Reading the interface of a minibinder against a pyrophosphokinase

The starting design is a 63-residue minibinder, two helices joined by a short loop, and it lies across a mostly helical face of 2-amino-4-hydroxy-6-hydroxymethyldihydropteridine pyrophosphokinase from Pseudomonadota. All structures and binding changes here are a computer model's assessment of predicted interfaces, not measurements.

Target sequence: MVSTDRAFVGLGSNLDLPERQIGIALRALSGLPGTRVLRSSSLYRTPPWGDTDQPEFINAVAWLETRLEPSALLEALLGIELLMGRVRTRRYGPRVIDLDLLMWGDKVVDSPRLVLPHPRMHERAFVMWPLAEIAPDLVLGAWGRAAEIAEALPGEGIVRLPADG

Starting design: SEEREERLLRRLEEARRTFLDELGAFYDRPGIGFFDEEDYRSSHESYQRFMEALRAIYEEFFA

Folding the sequences together gives this model.
Amino acid sequence: MVSTDRAFVGLGSNLDLPERQIGIALRALSGLPGTRVLRSSSLYRTPPWGDTDQPEFINAVAWLETRLEPSALLEALLGIELLMGRVRTRRYGPRVIDLDLLMWGDKVVDSPRLVLPHPRMHERAFVMWPLAEIAPDLVLGAWGRAAEIAEALPGEGIVRLPADG
Amino acid sequence: SEEREERLLRRLEEARRTFLDELGAFYDRPGIGFFDEEDYRSSHESYQRFMEALRAIYEEFFA
């Protein structure tokens, strides 16, 4: 039996029908080897967090079960980003899709290519609010439970979108 | 040659577009909690078809 572990991936898009881009990305994640999307959060509409001359973002978090090791999963996420669109050169510019590896099991990774848990997830309401929706009791190292972290973050302008029937 | 390179790029773009279109065809409700077994199977099949297309392209142009 090959072991699996849980992973959490942040998703964001503000270009080319962002809600559709999130859906495509979730299905691409489901197609990765040894990987399933167990849950995904609601979509959240958030103000741009950098260059304010761009459309609002749609954000979500996905809870995966995967056999991919952290670096292999990171490479797969980068591959999906490339497939779905061109990488913008600006750090906070418009994006067809942005996929961030947030956590992988209980692993702590600190390398030039990958830092897990994501070092700034706890500061970002557009990550923590969706994460707390689907995994409120998840403990994020020394920062505490996801629900508590999310509750303490100001989410000015962030709106949870209703599920569509 | 330029003609060969252009054909390669067209083949790659067609494979990419087909893959993304297949994934988008199942999109009704992103962020709806769970993916059922059909979602998983169809996404996996699309990914496999895409990888097979890439392999065929690679073998034609670089093997």

The binder's R16, F19, L20 and F50 gather around target L83 and M84. Binder L23, F26 and Y27 follow the target helix that carries R27, while the loop and the start of the second helix reach a neighbouring target strand. Each mutant is made from and compared with the template, the best design so far, which at first is the starting design.

The first mutant is S43→Q, in the second helix, where serine touches target S30 and hydrogen-bonds to the backbone of target R27. Predicted affinity is far lower. The mutant cannot be placed reliably, so its contacts are unknown, but glutamine may be too long for a spot so near the target backbone.

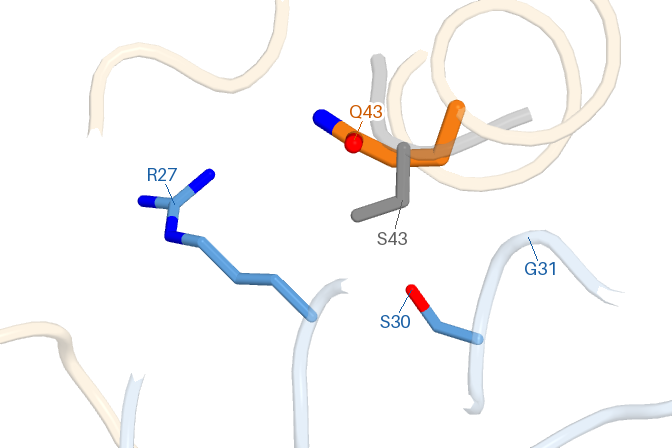
S43→Q beside target R27, S30 and G31, with the old side chain gray, the new one orange and target residues blue. Only one of the repeated predictions is pictured each time, with dashes for its possible hydrogen bonds; the discussion ignores those that don't recur across predictions.

Next come R16→H, F34→W and Y40→T. Binder R16 lies against target L83 and hydrogen-bonds to its backbone, while F34 and Y40 rest on target R39 and R36, respectively. The combination is predicted to weaken binding greatly, and no dependable pose emerges. Histidine may fall short of the backbone that arginine reaches, though the three effects cannot be separated.

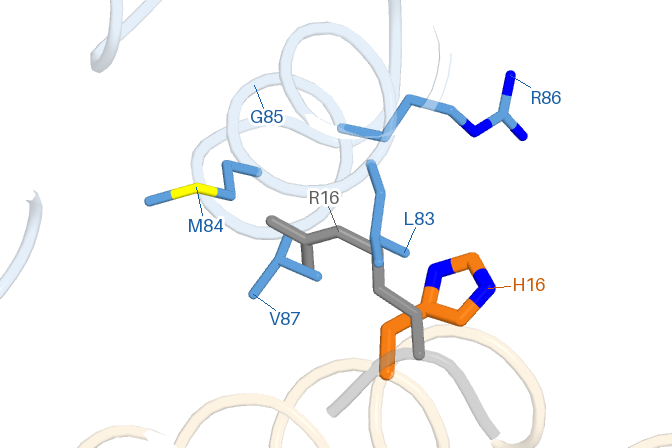
R16→H with target L83, M84, G85, R86 and V87.

Another mutant combines F26→A, R29→E and D39→L. Binder F26 leans on target R27, D39 forms a salt bridge with that arginine, and R29 hydrogen-bonds to the backbone of target D164 and G165. This is expected to be a weaker binder. Its placement is uncertain, but stripping partners from target R27 and putting an acid near target D164 are both plausible costs.

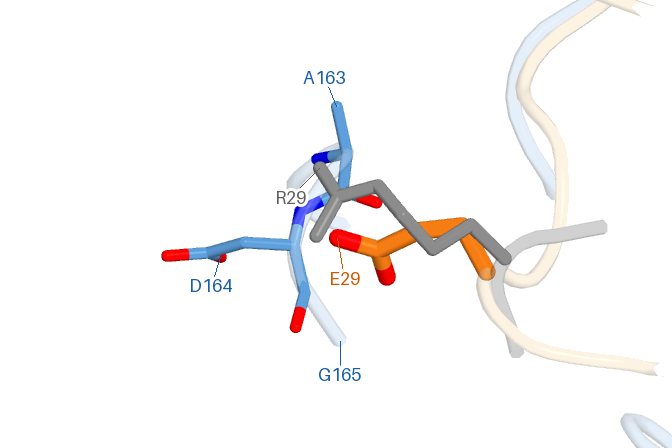
R29→E with target A163, D164 and G165.

F34→I, F35→E and E37→W alter the stretch facing the strand. Binder F34 touches target R39, F35 nestles among target L26, R27 and V37, and E37 pairs with target R36. Predicted affinity decreases sharply, with no settled pose. One suspect is the charge at position 35, since a carboxylate is costly to bury beside leucine and valine.

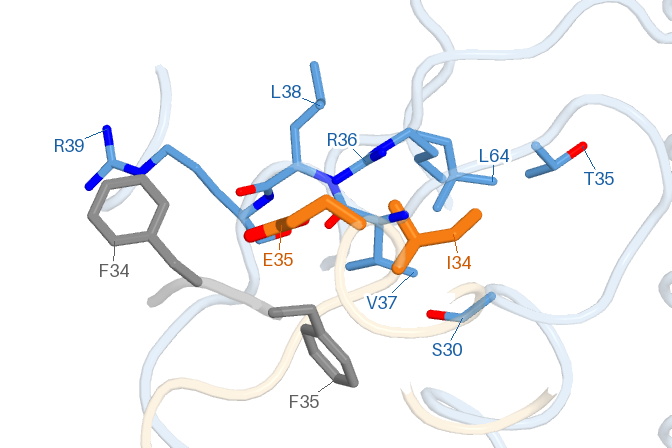
F34→I and F35→E, overlaid on the template's pose, with target S30, T35, R36, V37, L38, R39 and L64.

F50→V alone replaces a ring in the second helix that contacts target L83. It is predicted to weaken binding greatly. The new contacts are unresolved, but valine probably has too little reach, and its branching next to the backbone suits a helix poorly.

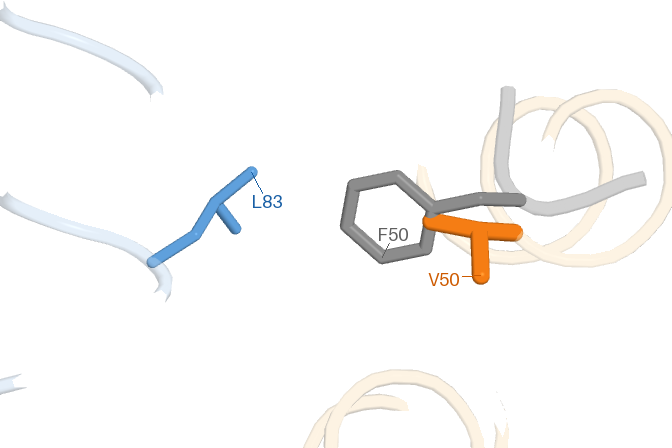
F50→V, overlaid on the template's pose, with target L83.

L20→F and F35→H change the leucine against target M84 and the ring among target L26, R27 and V37. The mutant is expected to be a much weaker binder and has no trustworthy pose. Phenylalanine could crowd the methionine, histidine could be too polar for its surroundings, or both.

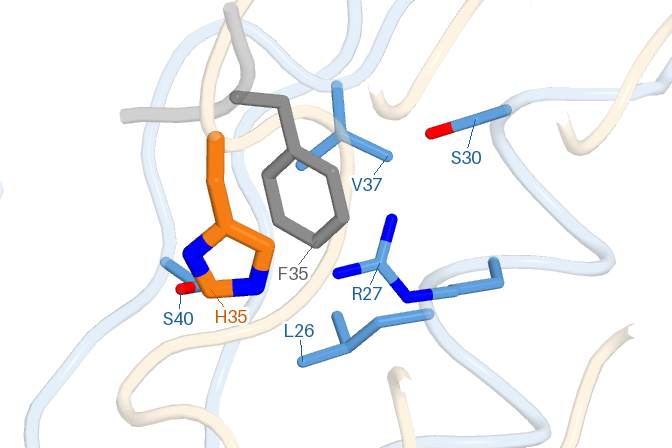
F35→H, overlaid on the template's pose, with target L26, R27, S30, V37 and S40.

R29→E with F35→M replaces the arginine that reaches target D164 and G165, along with that same loop ring. Predicted affinity is lower, and the geometry is again uncertain. Methionine stays hydrophobic but is more flexible than a ring, which may matter, as may the charge reversal at position 29.

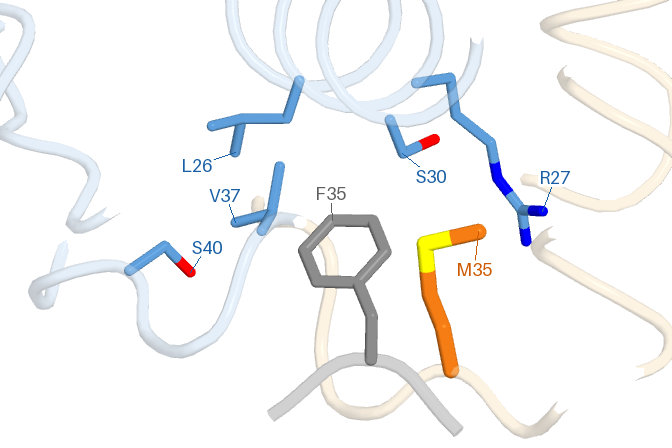
F35→M with target L26, R27, S30, V37 and S40.

D39→L and S43→L put leucines where the binder meets the charge and the backbone of target R27. Predicted affinity decreases steeply. There is no reliable structure to inspect, but leucine can form neither the salt bridge nor the side-chain hydrogen bond, and like glutamine it may overfill position 43.

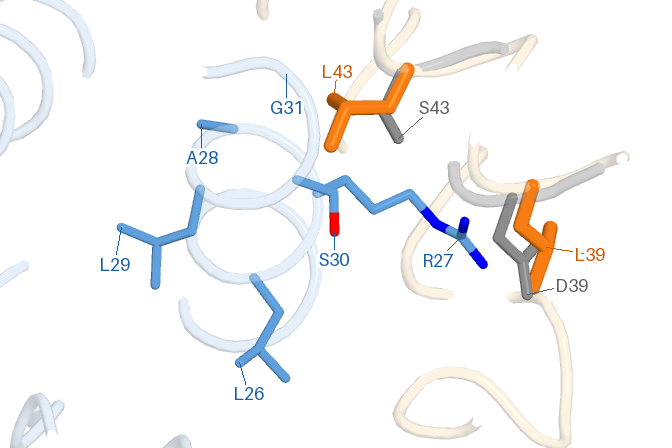
S43→L and D39→L, overlaid on the template's pose, with target L26 through G31.

The next substitutions are L23→A, R29→A and F50→A. Binder L23 sits against target I24, R27 and A28, R29 meets the target's C-terminal end, and F50 contacts target L83. Together they are predicted to weaken binding severely, leaving the pose undefined. Lost hydrophobic surface is a likely cause, consistent with valine's effect at position 50.

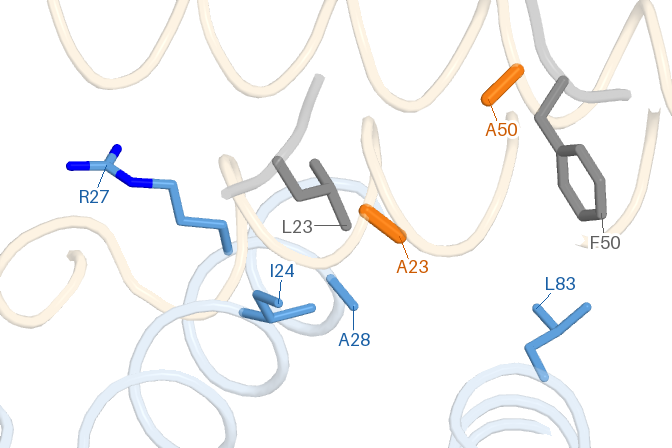
L23→A and F50→A, overlaid on the template's pose, with target I24, R27, A28 and L83.

F19→I and F34→I exchange the rings touching target L83 and R39, respectively. Predicted affinity is much lower, and the binder finds no clear seat. Isoleucine at position 19 may cover the target leucine less well than a ring does, although this pair does not isolate it.

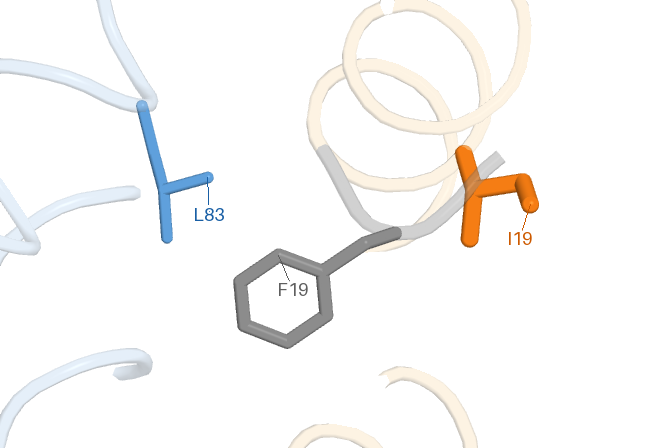
F19→I, overlaid on the template's pose, with target L83.

R16→V, G24→L and E37→Q follow. Binder R16 bonds to the backbone of target L83, G24 only grazes target R20 and I24, and E37 pairs with target R36. A far weaker binder is expected, with unresolved contacts. Valine cannot supply arginine's hydrogen bond, and there may be no room for leucine where glycine sits.

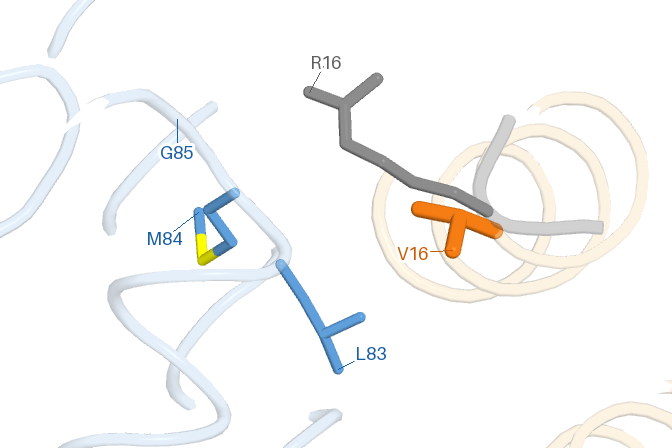
R16→V, overlaid on the template's pose, with target L83, M84 and G85.

G24→I, E37→N and Y40→L change that glycine and both binder residues that engage target R36. Predicted affinity decreases greatly, and no pose is dependable. Bulk at position 24 and a lost charge at 37 are shared with the previous mutant, so either could contribute. The starting design remains the template.

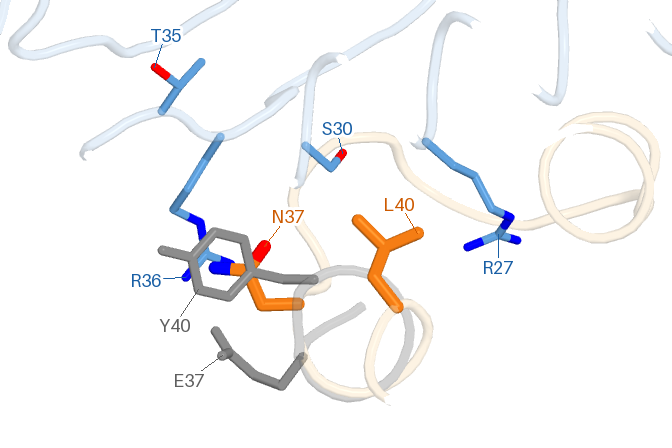
Y40→L and E37→N, overlaid on the template's pose, with target R27, S30, T35 and R36.

F19→Y adds a hydroxyl to a ring in the first helix that rests on target L83. This is predicted to strengthen binding greatly, and the mutant becomes the template. Tyrosine keeps the same contact. Elsewhere, binder H44 gains a hydrogen bond to the backbone of target G31, Y47 meets target P33, and I32 leaves target A163. The binder seems to settle a little differently, but the contacts do not explain how the hydroxyl brings this about.

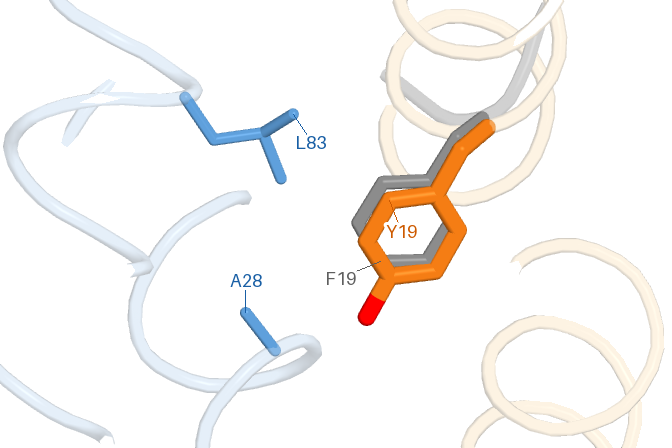
F19→Y with target A28 and L83.

F34→V and Y40→A remove the rings lying on target R39 and R36. Predicted affinity is essentially unchanged, and the template is kept. Binder V34 has no lasting contact, A40 just brushes target S30, and the salt bridge from E37 to target R36 disappears. These strand contacts appear dispensable in this template, which suggests that earlier mutants involving positions 34, 37 and 40 may have suffered mainly from their other substitutions.

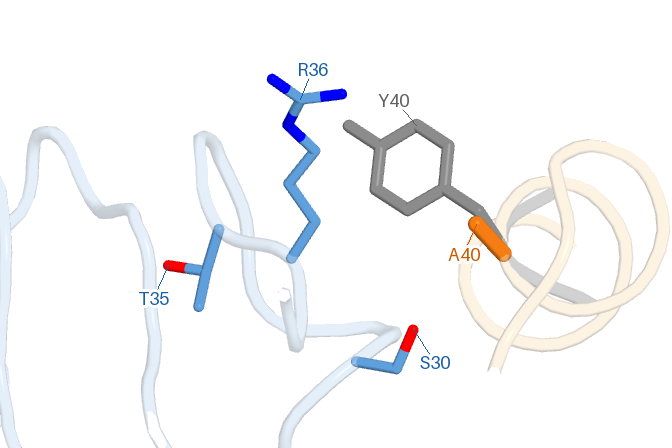
Y40→A with target S30, T35 and R36.

P30→T, F34→T and F50→L come together. In the template, P30 ends the first helix and only skims target E19, G23 and L43, F34 touches target R39, and F50 touches target L83. Predicted affinity is far higher, and all three are carried forward. Binder T30 hydrogen-bonds to target R27, T34 has no consistent partner, and L50 still reaches target L83. Binder D28 also gains a salt bridge with target R20, and I32 meets target L26. Removing proline may let the helix end and loop rearrange, while leucine seems to keep the reach that valine lacks, but no single substitution can take the credit.

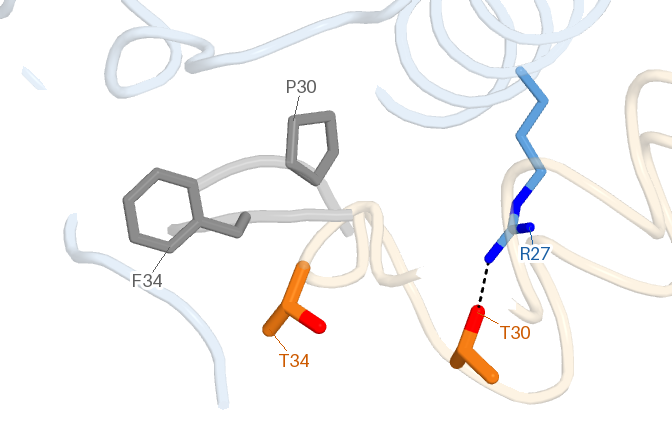
P30→T and F34→T with target R27, the previous binder overlaid on the new pose.

F26→L and D39→V change two binder residues that lie against target R27, the aspartate also forming a salt bridge. Predicted affinity increases, and this mutant becomes the template. Binder L26 keeps its contact, while V39 only grazes target R27 and S30. Target R27 now also touches binder Y27 and hydrogen-bonds to the backbone of binder G31, and binder I32 shifts from target L26 to I22. The loop plausibly compensates the arginine for its lost salt bridge, an option that may have been closed to the earlier D39→L mutants, which still carried P30.

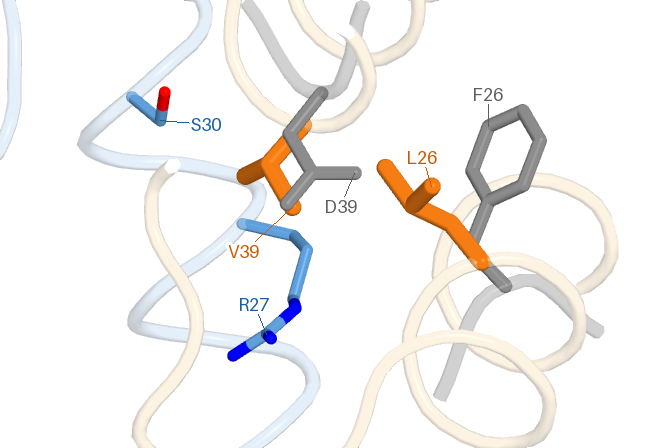
D39→V and F26→L with target R27 and S30.

This last template is the best design overall. It carries F19→Y, F26→L, P30→T, F34→T, D39→V and F50→L, its interface is confidently modelled, and its predicted affinity is far higher than that of the start.

Final design: SEEREERLLRRLEEARRTYLDELGALYDRTGIGTFDEEVYRSSHESYQRLMEALRAIYEEFFA

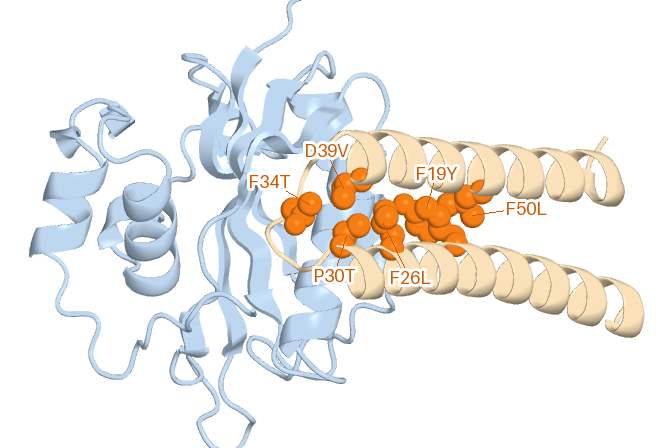
The final complex, with the target pale blue, the binder pale orange and side chains that differ from the start as orange spheres.

The predictions favor a binder that covers target L83 and M84 with side chains of sufficient reach: arginine at 16, which also bonds to the target backbone, tyrosine at 19, leucine at 20, and leucine or phenylalanine at 50. Of the gains, only tyrosine's is isolated. Around target R27, they favor nonpolar contact from binder L23, L26 and Y27, with hydrogen bonds from binder T30 and the loop backbone at 31, 32 and 34. On either side, binder D28 pairs with target R20, F35 fits against target L26 and V37, and the small, polar S43 joins H44 and Y47 along target S30 to P33.

The predictions disfavor glutamine at binder position 43 and valine at 50. Less certainly, because the evidence comes from combinations, they argue against shortening 16 or 23, adding bulk at 24, and placing polar side chains at 35. The rings at 34 and 40 and the salt bridges from 37 and 39 appear negotiable, provided that target L83 stays covered and target R27 has other hydrogen-bond partners.